Point mutations in a nanobody against the Bouquet formation protein 4 HTH domain

The target is the HTH APSES-type domain of Bouquet formation protein 4 from Schizosaccharomyces pombe.

Target sequence: EFPDGPATFVRLKCTNPESKVPHFLMRMAKDSSISATSMFRSAFPKATQEEEDLEMRWIRDNLNPIEDKRVAGLWVPPADALALAKDYSMTPFINALLEASSTPSTYATP

Starting nanobody, numbered sequentially rather than by an antibody scheme: DVQLVESGGGLVQPGGSLRLSCAASGFTFSIYNMSWFRQAPGKEREFIGAITAKRGRTYYAVSEKGRFTISRDNSKNTLYLQMNSLRPEDTAVYYCAANRNLFIALLAEYWDYWGQGTLVTVSS

Modelled complex:
């Protein structure tokens, strides 16, 4: 779950009733950046890789993603995550993730 | 009774500009995502870019970034494509399309409605 090195994450487990497969939203504890990759996959589990790549490119071109070689995926600051959350209909989950303490493995509660 | 009608195509010299329009009727334009595709002779239709209904986000194919601008005017039920710095390889029939899904799909079959196309020829 956590990569090697000093990074510490807060994660929020989301259960989509239709898929029955749990999805995890991820926040870095240090700077509260949020995995846009995890947000997209949770919101659109049937999207193709090519469609995910189009969205990640949109994010790189239009938002302020954070690159950290220690972690996979594309990460964004909290303001950008909240903007994405409006588009993905995930605002309560992202608010909960941002407000969570540094206690790992919390469940989403709107 | 759904119609998408493209206009504004024509002959233009390399380096020139054109603005294409897509007039929509028969559906609630403001809640549909809109896109532009093109098809050069002997090639598959290719995605150029899209603009969402919600918040008006724009997406562009990598090769078109910086030269093309997509916009919409919901009060006129019209989608636009501004094309600048045109090159001979931009010669194609340009189509607009509409759908209501939650994200931008790259495959042509995911778009519900299509226009008839407008020809753009870039040549000396």
């Amino acid at each position: 779950e956590f990569p090697d090195g000093p990074a510490t994450f807060v994660r929020l487990k989301c259960t989509n009733p239709e898929s029955k497969v749990p999805h995890f939203l991820m926040r870095m504890a240090k700077d509260s950046s949020i995995s846009a990759t995890s947000m997209f996959r949770s919101a659109f589990p049937k999207a193709t890789q090519e469609e995910e790549d189009l969205e990640m490119r949109w994010i790189r071109d239009n938002l302020n993603p954070i690159e950290d070689k220690r972690v996979a995926g594309l990460w964004v600051p909290p303001a950008d995550a909240l903007a994405l959350a409006k588009d993905y209909s995930m605002t309560p989950f992202i608010n909960a993730l941002l407000e969570a303490s540094s206690t790992p493995s919390t469940y989403a509660t709107p | 009774d759904v119609q998408l009608v493209e206009s504004g195509g024509g002959l233009v010299q390399p380096g020139g500009s054109l603005r294409l329009s897509c007039a929509a009727s028969g559906f609630t334009f403001s809640i549909y995502n809109m896109s532009w595709f093109r098809q050069a002779p002997g090639k598959e239709r290719e995605f150029i870019g899209a603009i969402t209904a919600k918040r008006g986000r724009t997406y562009y194919a990598v090769s078109e970034k910086g030269r093309f601008t997509i916009s919409r005017d919901n009060s006129k039920n019209t989608l636009y494509l501004q094309m600048n710095s045109l090159r001979p390889e931009d010669t194609a029939v340009y189509y607009c399309a509409a759908n209501r899904n939650l994200f931008i799909a790259l495959l042509a079959e995911y778009w519900d409605y299509w226009g008839q196309g407008t020809l753009v020829t870039v040549s000396s």

All structures and changes in binding described here are predictions, not measurements.

Round 1 tests K54S in CDR2 of the starting baseline, where Lys54 hydrogen-bonds to the backbone of target Lys86. The mutation is predicted to render the binder less sticky toward the target. Ser54 bonds to target Asp87 instead, and the pose shifts. Some contacts form elsewhere, but binder Phe47, Thr58 and Tyr60 lose theirs and binder Lys65 nears the like-charged target Arg57, which may together explain the decline.

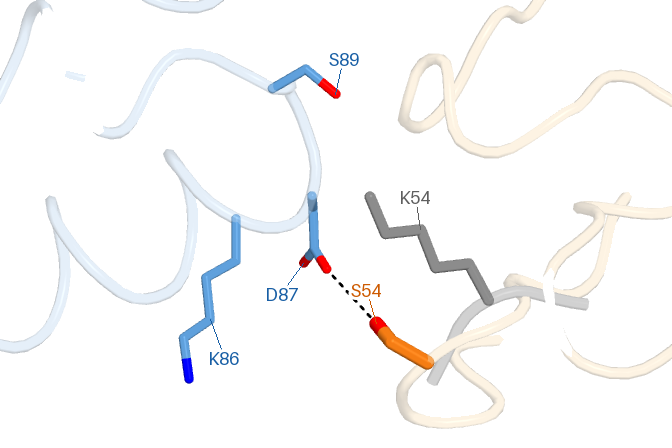
K54S with target Lys86, Asp87 and Ser89, showing the old side chain in gray, the new one in orange and target residues in blue. Dashes in these pictures mark polar contacts in a single prediction; the text goes by what most predictions agree on, which may be fewer bonds.

Round 2 introduces N101E in CDR3, where Asn101 has no lasting contact with the target. For this variant, we would expect binding to be stronger than the baseline's. Glu101 has no consistent partner either, so the contacts do not explain the gain. N101E is carried forward.

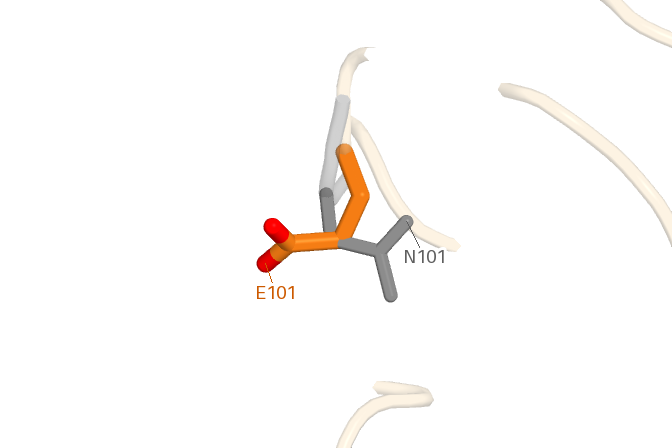
N101E, with no target residue near enough to be drawn.

Round 3 makes A105R in CDR3, where Ala105 only grazes target Glu51. The predicted result is an improvement on the baseline. Arg105 lies against that glutamate and forms a salt bridge with it, suggesting that a long, positive side chain exploits a charge that alanine leaves unpaired. A105R joins the baseline.

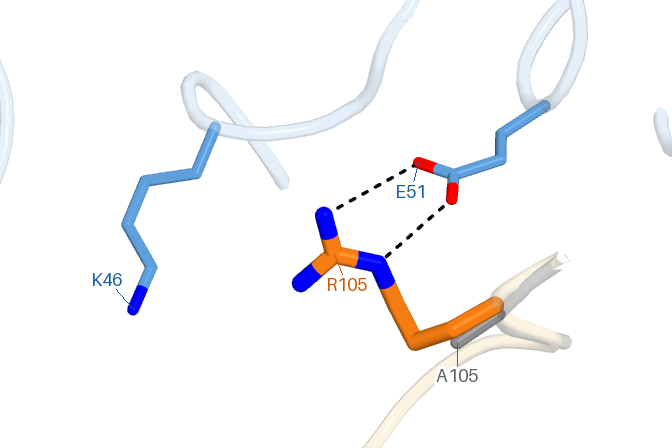
A105R with target Lys46 and Glu51.

Round 4 tests F103M in CDR3, where Phe103 rests against target Phe40, Phe44, Ala47 and Glu51. The computed effect on binding is neutral. Met103 reaches the same residues, although binder Ile104 loses contact with target Leu54. A flexible hydrophobic chain can apparently stand in for the ring on this largely nonpolar patch. Phe103 stays.

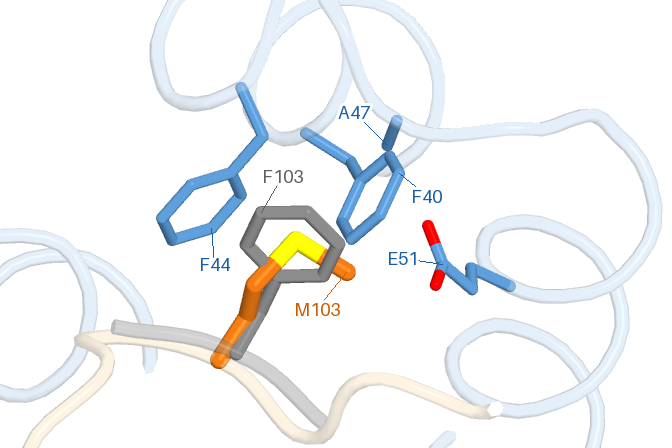
F103M with target Phe40, Phe44, Ala47 and Glu51.

Round 5 introduces R57N in CDR2. Binder Arg57 forms salt bridges with target Glu55 and Asp87 and lies against target Trp58 and Asp87. The mutation is predicted to render the binder far less sticky. Asn57 merely brushes the tryptophan, and the pose shifts so that binder Lys54 and Arg55 pair with target Asp87 and Glu55, respectively. These substitute bridges seem unable to make up for the arginine, which is retained.

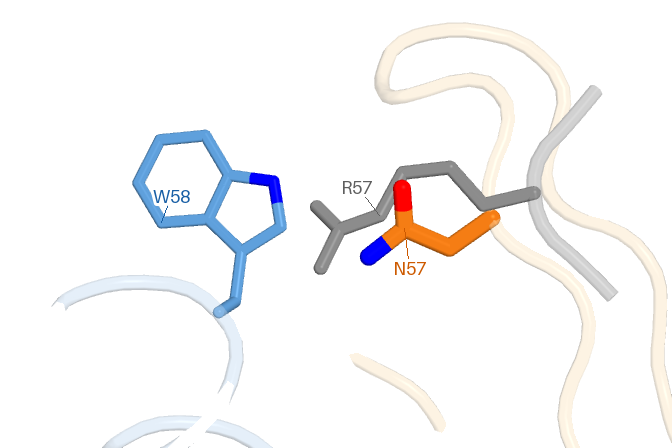
R57N with target Trp58, the old binder superimposed on the new pose.

Round 6 makes Y59D in CDR2, where Tyr59 sits against target Leu54, Glu55 and Trp58 and hydrogen-bonds to the glutamate. We would expect this variant to bind far more weakly than the baseline. It cannot be placed reliably on the target, so its contacts are unknown. Plausibly, aspartate both removes aromatic packing and brings a negative charge to an acidic surface. Tyr59 stays.

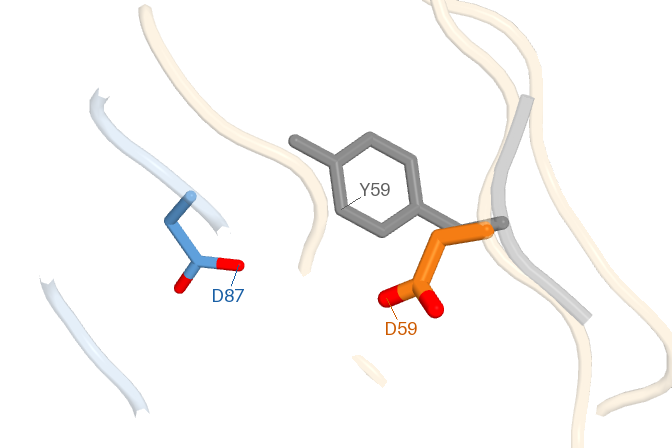
Y59D with target Asp87, the old binder superimposed on the new pose.

Round 7 tests R57Y, replacing the binder arginine that spans target Glu55, Trp58 and Asp87. The prediction is a large regression from the baseline. Tyr57 contacts target Leu54 and Trp58 in a shifted pose, with binder Lys54 and Arg55 again taking over the salt bridges. Aromatic packing without the positive charge appears insufficient, and the mutation is dropped.

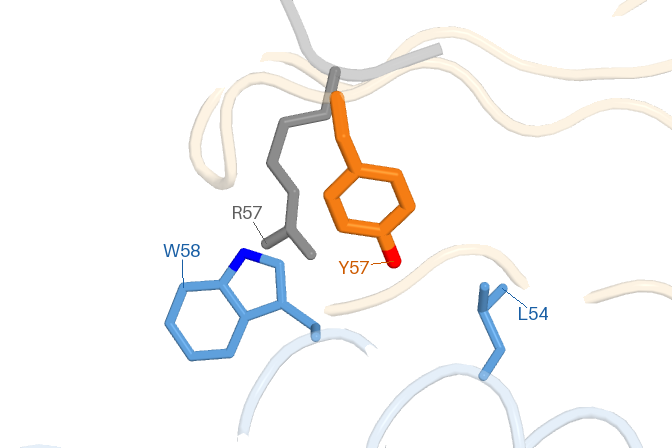
R57Y with target Leu54 and Trp58, the old binder superimposed on the new pose.

Round 8 introduces R57L at the same arginine, with its salt bridges and tryptophan contact. The computed effect is strongly unfavorable. No trustworthy binding geometry emerges, but a likely cause is that leucine cannot pair with the target's acidic side chains. The baseline is unchanged.

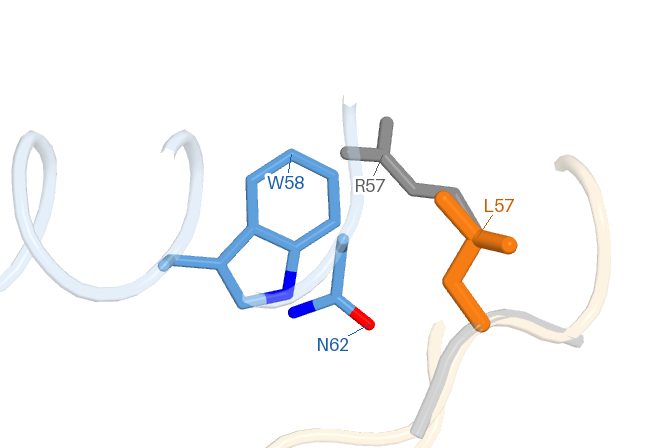
R57L with target Trp58 and Asn62, the old binder superimposed on the new pose.

Round 9 makes T58L in CDR2, where the backbone of binder Thr58 hydrogen-bonds to target Trp58. The mutation is predicted to leave the binder about as sticky as before. Leu58 keeps that bond, presumably because it does not depend on the side chain. Elsewhere, binder Leu106 gains contact with target Leu54, while binder Lys54 loses its bond to target Lys86. Thr58 is retained.

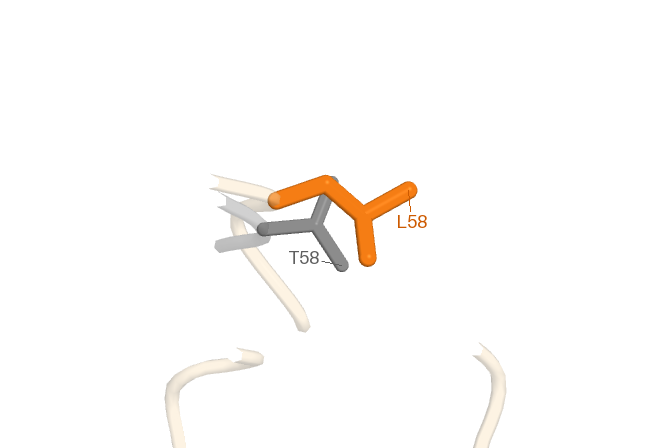
T58L, with no target residue near enough to be drawn.

Round 10 tests L102P in CDR3, where Leu102 leans on target Phe44. For this variant, we would expect binding to be slightly stronger than the baseline's. Pro102 touches the same phenylalanine, so the contacts offer no explanation, although proline may help by stiffening the loop. L102P joins N101E+A105R in the baseline.

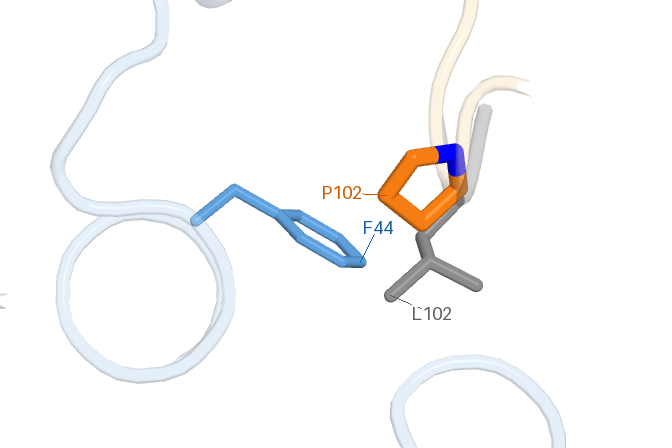
L102P with target Phe44.

Round 11 applies R57N to this updated baseline, in which binder Arg57 still engages target Glu55, Trp58 and Asp87. The predicted result is a regression. Asn57 hydrogen-bonds to target Trp58 and Asn62 and rests on the tryptophan. As the pose shifts, binder Lys54 gains contacts with target Trp58 and Asp87, but binder Arg55 loses its salt bridge and binder Tyr59 its hydrogen bond. Neutral hydrogen bonds seem a poor exchange for arginine's charge pairing, and the mutation is not kept.

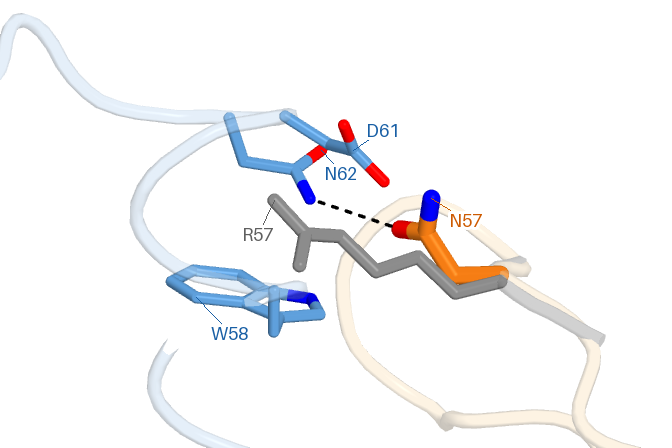
R57N with target Trp58, Asp61 and Asn62, the old binder superimposed on the new pose.

Round 12 introduces L106E in CDR3, where Leu106 lies against target Glu50 and Glu51 and hydrogen-bonds to the latter through its backbone. The computed effect is unfavorable. Glu106 keeps the backbone bond but packs against target Leu54 instead of the glutamates, which probably repel it. Leu106 stays.

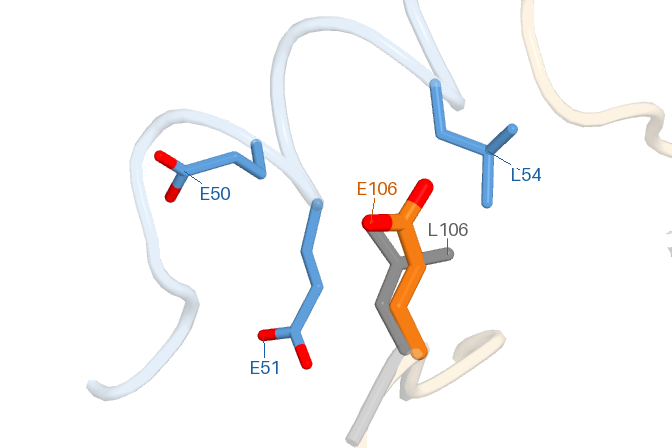
L106E with target Glu50, Glu51 and Leu54.

Round 13 makes T58F, at a binder threonine that now only skims target Trp58. The mutation is predicted to render the binder no more or less sticky. Phe58 hydrogen-bonds to the tryptophan through its backbone, while its ring finds no partner. As with leucine, the side chain appears to matter little, and Thr58 remains.

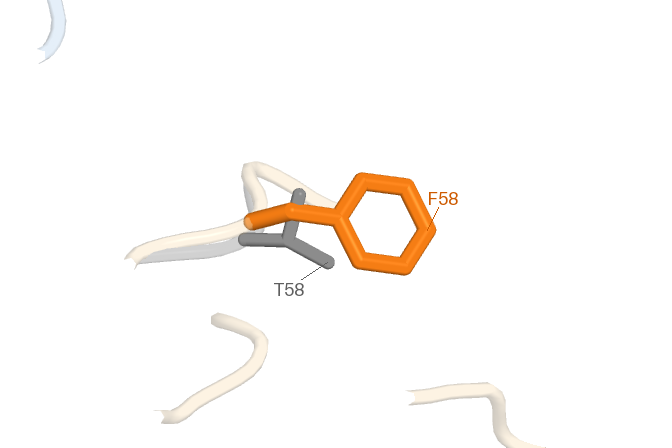
T58F, with no target residue near enough to be drawn.

Round 14 tests L106R, replacing the binder leucine beside target Glu50 and Glu51. We would expect binding on par with the baseline's. The pose is different, however: Arg106 contacts target Phe44 and Asp87, hydrogen-bonds to the backbone of target Ala43, and bonds to the aspartate through its own backbone. The tie therefore probably reflects another way of docking and says little about arginine at the original site. Leu106 is retained.

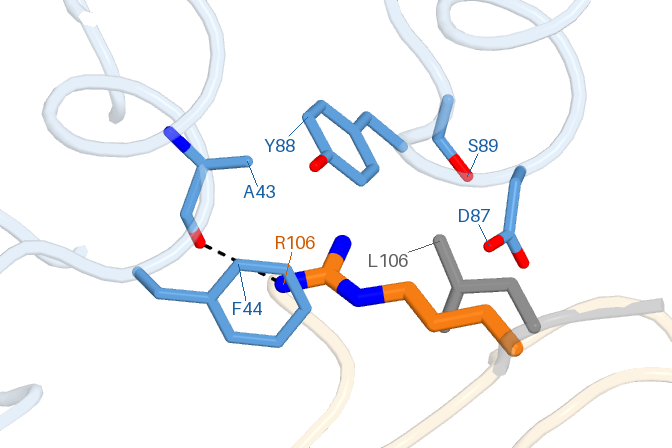
L106R with target Ala43, Phe44, Asp87, Tyr88 and Ser89, the old binder superimposed on the new pose.

Round 15 applies R57L to the current baseline, again replacing the binder arginine that meets target Glu55, Trp58 and Asp87. The prediction is a large regression. Leu57 keeps only the tryptophan contact. In the shifted pose, binder Arg55 engages target Glu55 and Trp58, while binder Tyr59 loses its hold on that glutamate and binder Phe47 leaves target Leu54. Packing alone again seems unable to anchor CDR2, and the mutation is dropped.

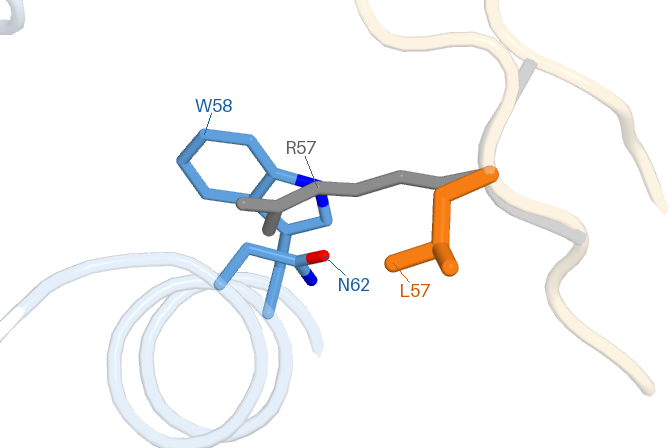
R57L with target Trp58 and Asn62, the old binder superimposed on the new pose.

The best design in the series is N101E+L102P+A105R, which is predicted to bind far better than the starting nanobody.

Final sequence: DVQLVESGGGLVQPGGSLRLSCAASGFTFSIYNMSWFRQAPGKEREFIGAITAKRGRTYYAVSEKGRFTISRDNSKNTLYLQMNSLRPEDTAVYYCAANREPFIRLLAEYWDYWGQGTLVTVSS

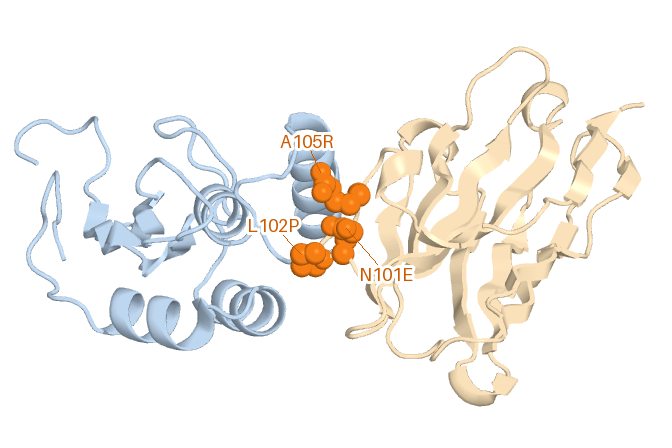
The whole final complex, with the target in pale blue, the binder in pale orange and the side chains that differ from the start as orange spheres.

Against this target, the predictions favor positive charges that meet its acidic helices, alongside hydrophobic packing. In CDR2, they call for arginine at binder position 57, bridging target Glu55 and Asp87 beside Trp58, and tyrosine at 59, covering target Leu54, Glu55 and Trp58. Lysine is preferred to serine at binder position 54, whereas position 58 accepts threonine, leucine or phenylalanine. Binder Arg55, Ile104 and framework residues Phe47, Tyr60 and Val62 add contacts but are untested.

In CDR3, the predictions favor arginine at 105 to pair with target Glu51, and phenylalanine or methionine at 103 against target Phe40 and Phe44. Leucine suits binder position 106. Glutamate at 101 helps, as does proline at 102 slightly, for reasons the contacts leave open. The predictions argue against replacing binder Arg57 with asparagine, tyrosine or leucine, and against acidic side chains at binder positions 59 and 106, which face the target's glutamates.